The surface covered by this binder lay along the edge of a β-sheet and spread onto the helix beside it, with nonpolar side chains between the two and polar ones around the rim. It belonged to ribosomal protein S20 from Hexamitinae, or possibly to one domain of that protein. Every structure and binding effect here came from computation, and none was measured.

The target sequence: MAEDKKVSQTLTYKLVLVAKDLPLVENFCRKLKQSTEGCNVKISGATRLPVKRLAITTRKSPCGNGSNTWDRYELRLYKRTFNVTSSPEELQELFKTCKNPAGVQLTIQQIE

The starting design, an 85-residue minibinder: GKLYMTMIIQNRPYSLYDYAEMIKNADEGIEIAKGRAPALYRFLKRNRRRLERRKKYKKYGTVMTIKLIDEDGKELMSVEFLNDD

Computed backbone of the complex, before any changes:
Amino acid sequence: MAEDKKVSQTLTYKLVLVAKDLPLVENFCRKLKQSTEGCNVKISGATRLPVKRLAITTRKSPCGNGSNTWDRYELRLYKRTFNVTSSPEELQELFKTCKNPAGVQLTIQQIE
Amino acid sequence: GKLYMTMIIQNRPYSLYDYAEMIKNADEGIEIAKGRAPALYRFLKRNRRRLERRKKYKKYGTVMTIKLIDEDGKELMSVEFLNDD
């Protein structure tokens, strides 16, 4: 009867969050930090705020009256990154508890 | 070579066909990680066992995708597990 109970090797990951809704990503970041307080996942502060702005220009009406009007639409992508030190198992358990909402893309990249 | 992991967490639909493919891909990913990445190997084996023991079909759930990346950044394999319990 063998019980293989080993402490998993901790690794360094880069956690990347991308969303179109700023309050949504901010709420998730807060929830994530709270969730890490109860486990062996070390998380370093939120950084990296390059807001991606995608401008979409639509043409004005072809009608001819009011001819100097145009519409602009801007899509903003909010990005947050964290450095996380944990084992893969601890990371998996964290995200069972702290589930990312719809509209927040969650990617975790091992960086060693 | 050394292997790196990328983990993606998504809530999305899946089917029984996905179960069979998930198991097949997990076995392949485990062989790739064997002897190259002990922590990843153990992680994959644990999740493969959980997937096999699952008895209840769900149409929608939390999917955890694990990508095995080599030193050059090339994706060698992509395996999927269920992370909703």
């Amino acid at each position: 009867m063998a019980e293989d109970k080993k402490v998993s090797q901790t690794l360094t990951y880069k956690l990347v969050l991308v969303a179109k809704d700023l309050p949504l990503v901010e709420n998730f970041c807060r929830k994530l930090k709270q969730s890490t307080e109860g486990c062996n996942v070390k998380i370093s502060g939120a950084t990296r705020l390059p807001v991606k702005r995608l401008a979409i220009t639509t043409r004005k009406s072809p009608c001819g009256n009011g001819s100097n009007t145009w519409d602009r639409y801007e899509l903003r992508l909010y990005k947050r990154t964290f450095n996380v030190t944990s084992s893969p198992e601890e990371l998996q358990e964290l995200f069972k508890t702290c589930k990312n909402p719809a509209g927040v893309q969650l990617t975790i990249q091992q960086i060693e | 070579g050394k292997l790196y992991m990328t983990m993606i967490i998504q809530n999305r639909p899946y089917s029984l066909y996905d179960y069979a493919e998930m198991i097949k891909n997990a076995d392949e990913g485990i062989e790739i990680a064997k002897g190259r990445a002990p922590a990843l190997y153990r992680f994959l084996k644990r999740n493969r066992r959980r997937l096999e023991r699952r008895k209840k079909y769900k149409k929608y759930g939390t999917v955890m995708t694990i990508k095995l990346i080599d030193e050059d950044g090339k994706e060698l394999m992509s395996v999927e597990f269920l992370n909703d319990d």

The binder's first strand paired with the target's sheet, while its second helix lay against the target's helix. Each candidate was made by editing the working design, the best binder so far, and was compared with it.

We began with M7L, I9R and R42A. In the first strand, M7 packed against target I108 and shared a backbone hydrogen bond with it, and I9 touched target F95 and L106. R42, in the second helix, grazed target Q9. Predicted binding was sharply reduced. No reliable complex emerged, perhaps because arginine brought a charge into a nonpolar patch, though any of the edits could have contributed.

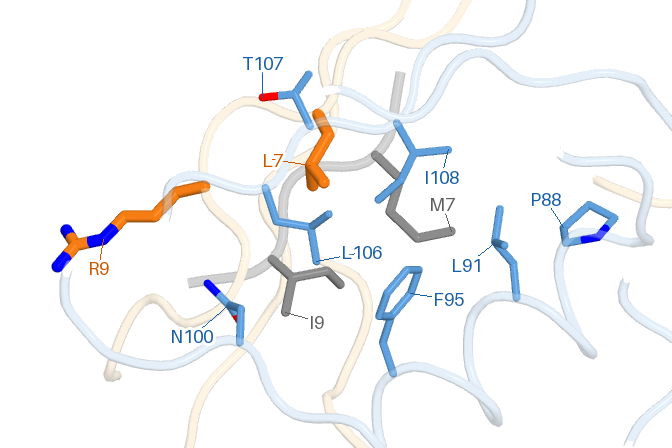
M7L and I9R, overlaid on the earlier pose near target F95, L106 and I108, with old side chains gray, new ones orange and target residues blue. Only one of the repeated predictions is pictured each time, with dashes for its possible hydrogen bonds; the text follows the consensus of the predictions, so the two can differ.

The next candidate carried K2R, M7Y and M64L. K2, in a loop, had no lasting target contact, M7 lay against target I108, and M64 reached from the second strand to target Q92. The combination was computed to be highly unfavorable. The binder's placement became uncertain, possibly from reshaping two interface methionines at once.

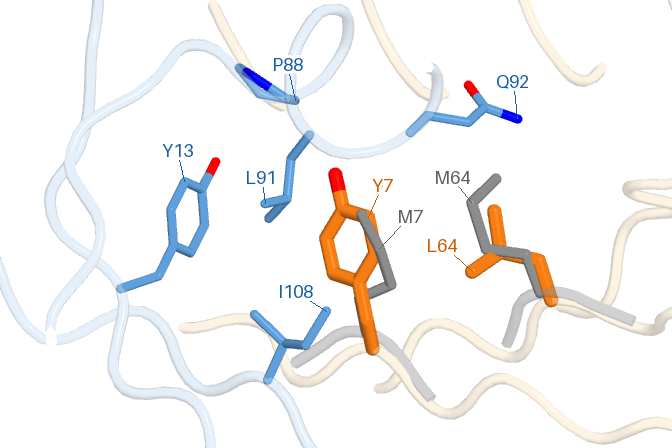
M7Y and M64L near target P88, Q92 and I108.

Then came M7W, I8W and F43H. Beside M7 and its contact with target I108, I8 brushed target L106 and T107, while F43 in the second helix rested on target P88, E89 and Q92. These edits were predicted to weaken binding greatly. There was no dependable pose to inspect, but crowding along the strand and a more polar ring on the helix were both plausible causes.

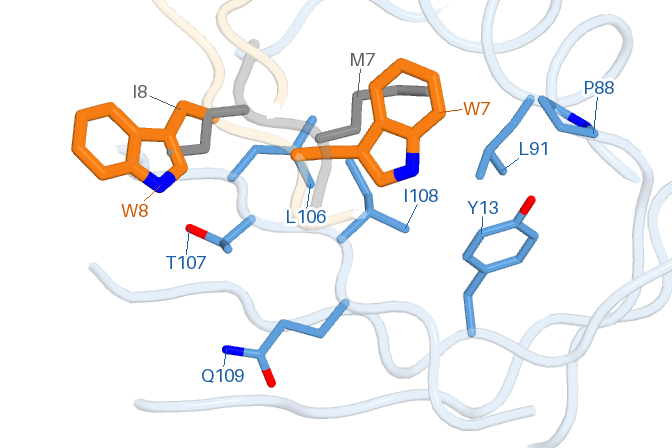
M7W and I8W, overlaid on the earlier pose near target L106, T107 and I108.

M7F and I8Y changed the same strand pair, which faced target L106 to I108, and D84P replaced a loop residue just touching target K99. Together they were predicted to be very harmful. The model again settled on no arrangement, and all four candidates had altered M7 without testing it alone.

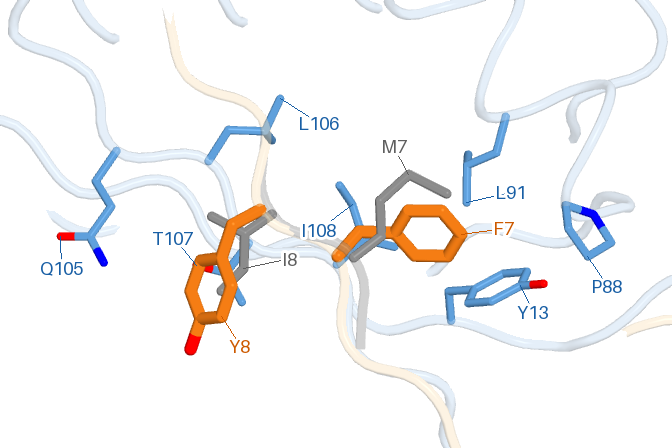
M7F and I8Y, overlaid on the earlier pose near target L106, T107 and I108.

M5F changed a first-strand residue that packed against target Y13 and P88 and hydrogen-bonded through its backbone to target Q110. Predicted binding was improved, and this became the working design. Phenylalanine preserved those interactions and added packing against target L11 and Q110, so its broad ring probably covered the patch more fully.

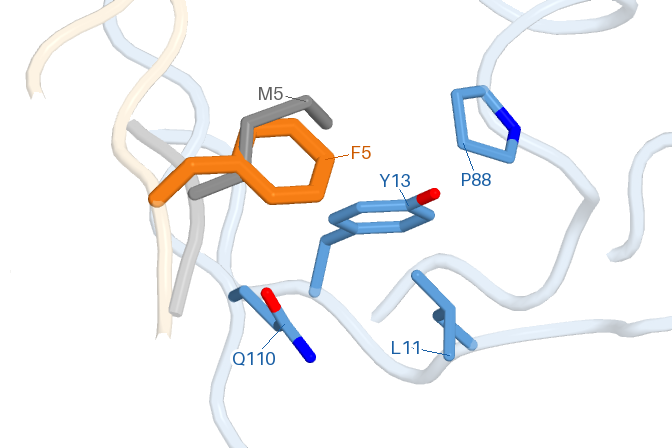
M5F among target L11, Y13, P88 and Q110.

In the second helix, we turned to R42M, R46S and N47W. R42 skimmed target E89, R46 packed against it, and N47 hydrogen-bonded to target Q92. The set was computed to be strongly unfavorable. No trustworthy pose remained, perhaps because two positive charges beside an acidic patch had disappeared along with a hydrogen-bonding amide.

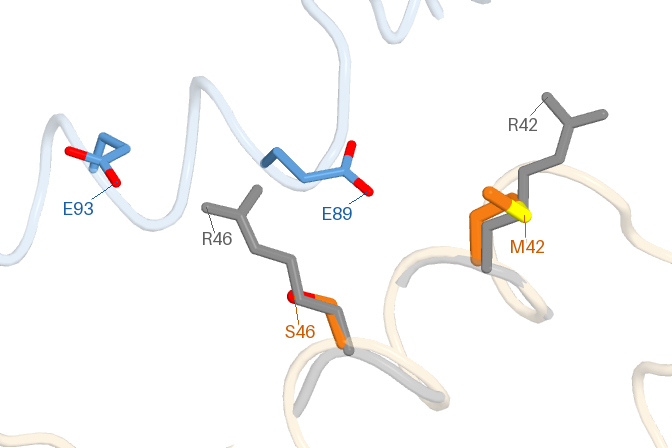
R42M and R46S, overlaid on the earlier pose near target E89 and E93.

Another candidate combined I9Y, A20E and N83D. I9 packed against target F95 and L106, with backbone hydrogen bonds to target N100 and L106. A20, in the first helix, had no steady target contact, and the loop residue N83 hydrogen-bonded to target Q92 and touched target K96. The edits were predicted to strengthen binding, and all three were carried forward.

Y9 extended its packing to target I108, although the bond to N100 was lost. D83 kept the bond to Q92, E20 made no lasting contact, and binder R46 gained a salt bridge to target E93. Fuller packing by tyrosine was a reasonable explanation, but its contribution was not isolated.

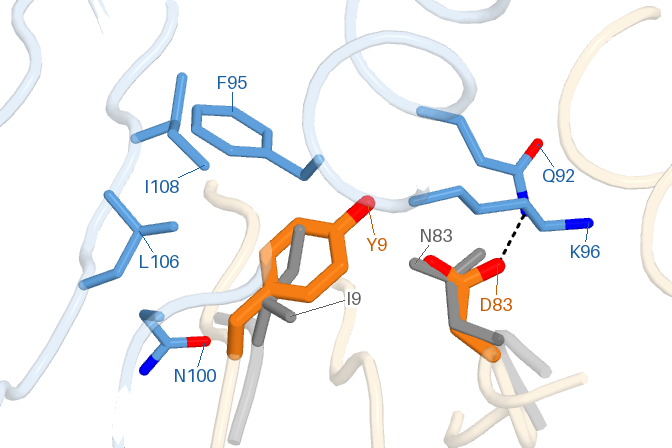
I9Y and N83D near target Q92, F95, K96, L106 and I108.

M64H altered a second-strand residue that now only grazed target Q92. The edit was predicted to be severely harmful. It left no credible complex, which so light a contact did not explain. Methionine may have been supporting the binder's own fold.

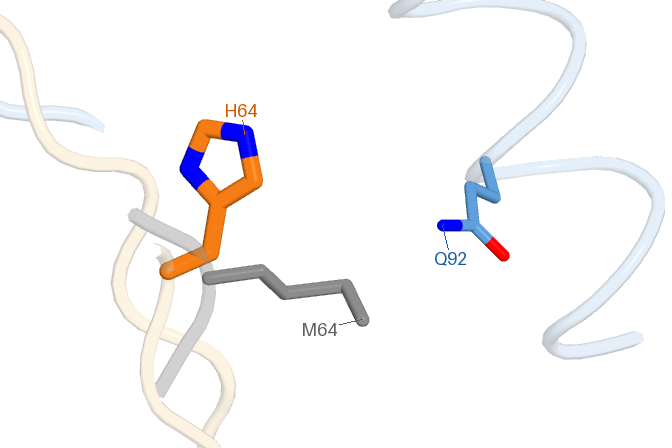
M64H beside target Q92.

We next saw T6I, R42V and F43Y. T6, in the first strand, packed against target Q109. R42 brushed target V7, S8, Q9 and E89, and F43 lay on target P88, E89 and Q92. Predicted binding was greatly reduced. With no reliable pose, the causes could not be separated, although valine's poor fit to helices may have played a part.

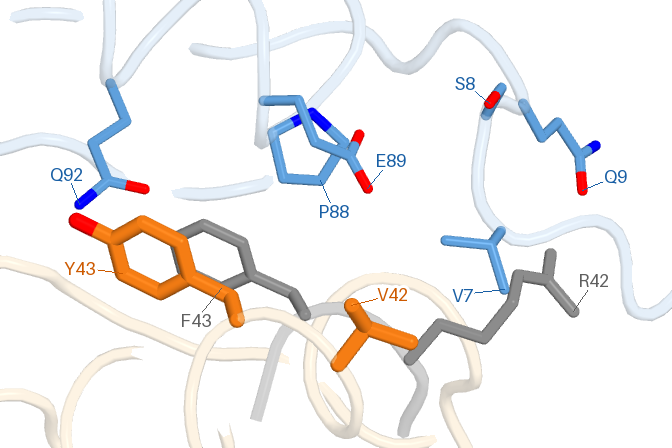
F43Y and R42V near target Q9, P88, E89 and Q92.

Y19K, A37N and D83N followed. Neither Y19 in the first helix nor A37 in a loop held a target contact, while D83 hydrogen-bonded to target Q92 and packed against it and target K96. This combination was computed to be favorable and became the working design.

N37 formed a hydrogen bond to target Q110, the restored N83 kept the bond to Q92, and K19 stayed uninvolved. Binder M7 gained contact with target P88 and Y9 recovered its backbone bond to target N100, while the R46 salt bridge disappeared. The new amide at 37 may have helped secure the sheet edge, though the gain belonged to the whole set.

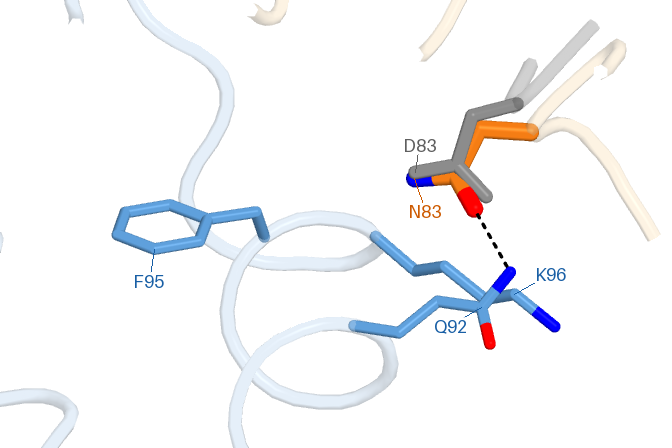
D83N near target Q92, F95 and K96.

On its own, F43Y added a hydroxyl to the ring resting on target P88, E89 and Q92. It was predicted to weaken binding substantially. Y43 lost contact with E89, binder F5 and M7 both lost P88, and binder M64 lost Q92. The hydroxyl apparently did not fit, and disturbed the surrounding packing.

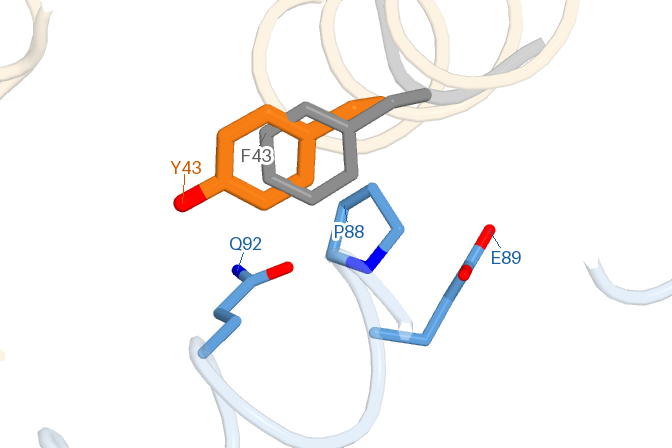
F43Y against target P88, E89 and Q92.

A39R replaced a small second-helix residue that packed against target Q9 and L11 and made a backbone hydrogen bond to Q9. The computed effect was highly unfavorable. Arginine still touched both and bonded to the backbone of Q9, binder R50 gained a bond to target Q92, and binder M7 shifted from target P88 to L91. These contacts hardly explained the loss, but a long, charged side chain may have been awkward in such close quarters.

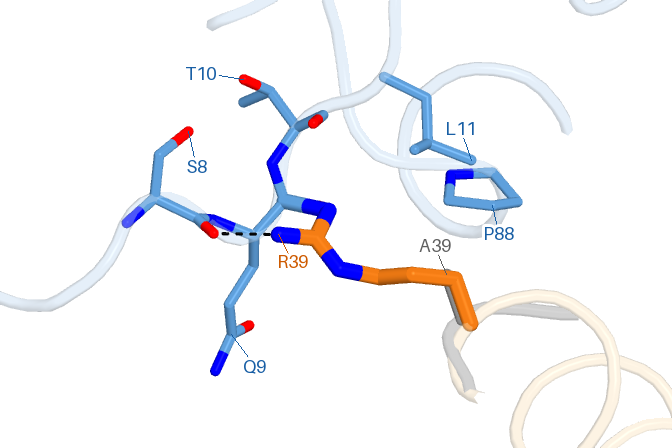
A39R near target Q9, L11 and P88.

Y4V, F5M and R46Q came together. Y4, in the first strand, packed against target Q110, F5 covered target L11, Y13, P88 and Q110, and R46 leaned on target E89. Predicted binding was reduced. V4 retained its contact, but M5 lost L11 and Y13, and Q46 scarcely reached E89. Although binder M7 picked up Y13, the result was consistent with the earlier advantage of phenylalanine at 5.

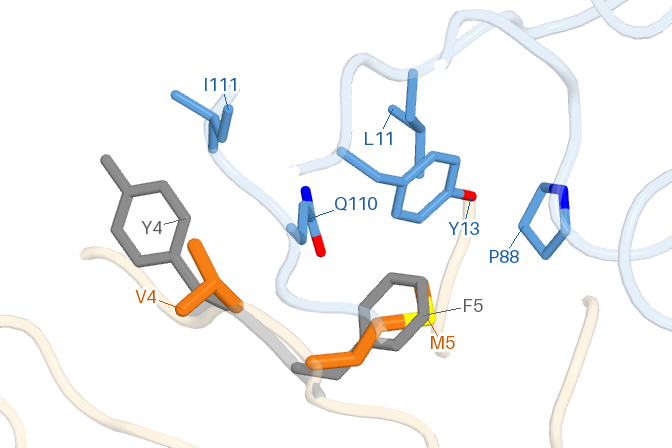
F5M and Y4V near target L11, Y13, P88 and Q110.

Next were L3Q, F5H and Y9F. The loop residue L3 brushed target Q110, F5 occupied the patch around target L11, Y13 and P88, and Y9 lay against target F95, L106 and I108. The trio was computed to be very unfavorable. Q3 lost its contact, while F9 kept the packing that tyrosine had made. H5 gained side-chain hydrogen bonds to target Y13 and Q110 but lost L11 and P88, suggesting that polar bonds were a poor exchange for nonpolar coverage here.

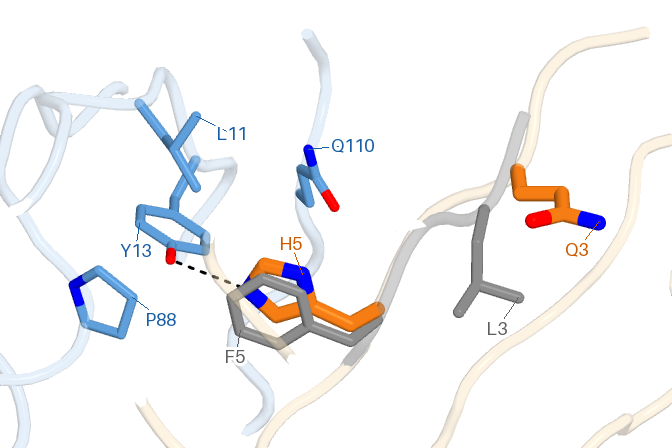
F5H and L3Q near target L11, Y13, P88 and Q110.

M7W, now alone, enlarged the residue packed against target P88 and I108. This was predicted to be harmful. Tryptophan added target L91 and Q92, and binder R46 regained its salt bridge to target E93. However, binder F5 lost target P88, Y9 lost its bond to target N100, and N83 lost target K96. The bulky ring seemed to gain contacts at its neighbors' expense.

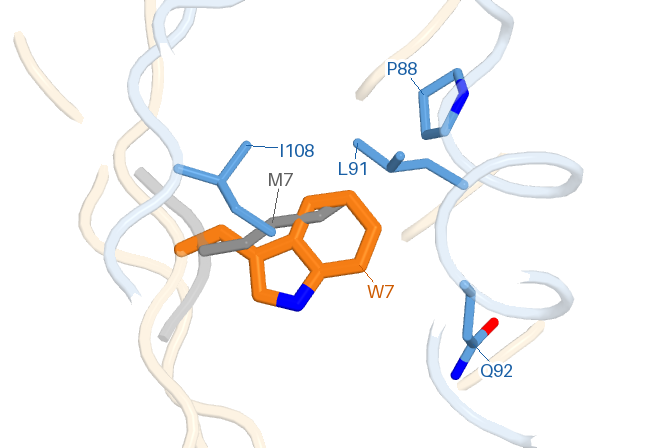
M7W among target P88, L91, Q92 and I108.

M7K put lysine into that same space between target P88 and I108. Binding was predicted to weaken drastically. No convincing pose was found. Lysine is about as slender and flexible as methionine, so burying its charge was the likely problem.

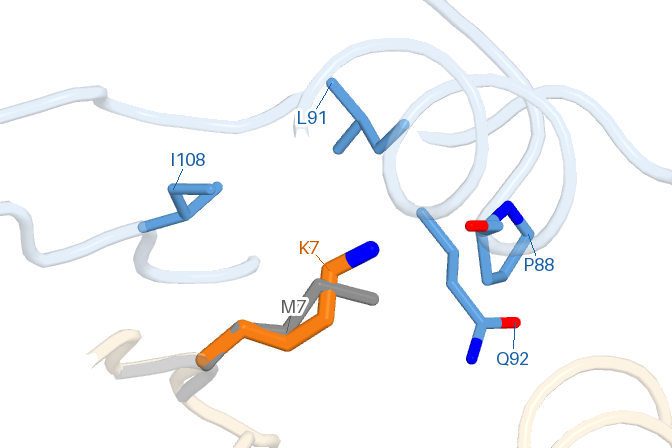
M7K, overlaid on the earlier pose among target P88, L91, Q92 and I108.

A further candidate carried I8L, F43L and R50L. I8 lightly touched target L106 and T107, F43 spanned target P88, E89 and Q92, and R50 in the second helix sat near the like charge of target K96. The edits were computed to be unfavorable. L8 remained marginal and L50 had no lasting contact, while L43 reached only P88. Losing the ring's coverage may have outweighed any relief of charge repulsion.

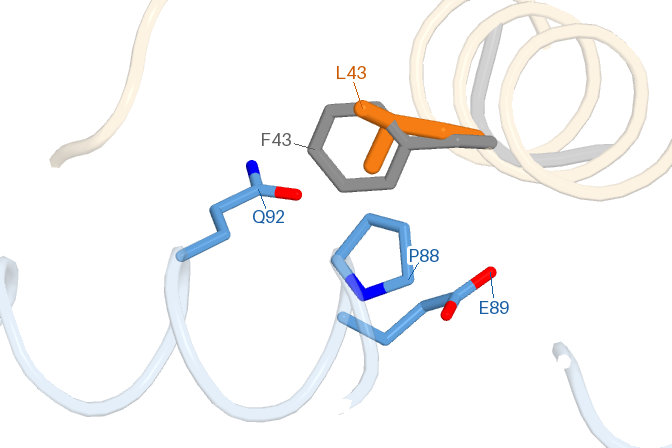
F43L beside target P88, E89 and Q92.

The best design overall carried M5F, I9Y, Y19K, A20E and A37N, and its predicted binding was much improved over the start, with a confidently modelled interface.

Its sequence: GKLYFTMIYQNRPYSLYDKEEMIKNADEGIEIAKGRNPALYRFLKRNRRRLERRKKYKKYGTVMTIKLIDEDGKELMSVEFLNDD

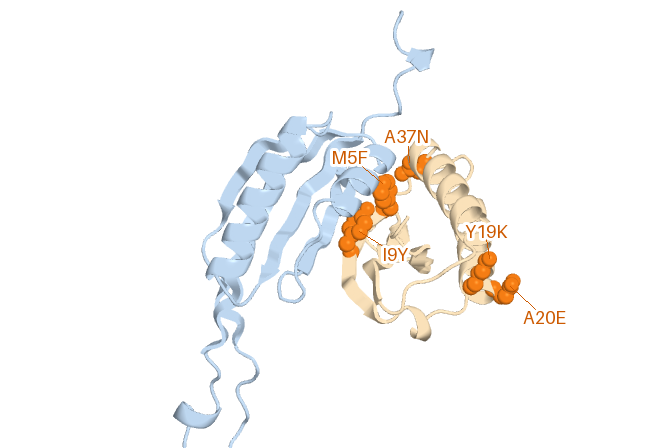
The whole final complex, with the target pale blue, the binder pale orange and side chains that differ from the start as orange spheres.

For this target, the predictions favored a binder strand hydrogen-bonded through its backbone to target I108 and Q110, with three side chains filling the adjoining surface. These were phenylalanine at 5 over target L11, Y13 and P88, a flexible, uncharged methionine at 7 against target P88 and I108, and tyrosine at 9 against target F95, L106 and I108, though position 9 was never tested alone.

On the binder's helix, they favored a small alanine at 39 and phenylalanine at 43, with methionine retained at 64 in the second strand. Around the rim, the best design offered asparagines at 47 and 83 to target Q92 and at 37 to target Q110, and paired D84 with target K99, although their separate contributions were unresolved. The changes to avoid, according to the predictions, were charge or great bulk at 7, arginine at 39, an added hydroxyl at 43, histidine at 64 and probably a polar ring at 5.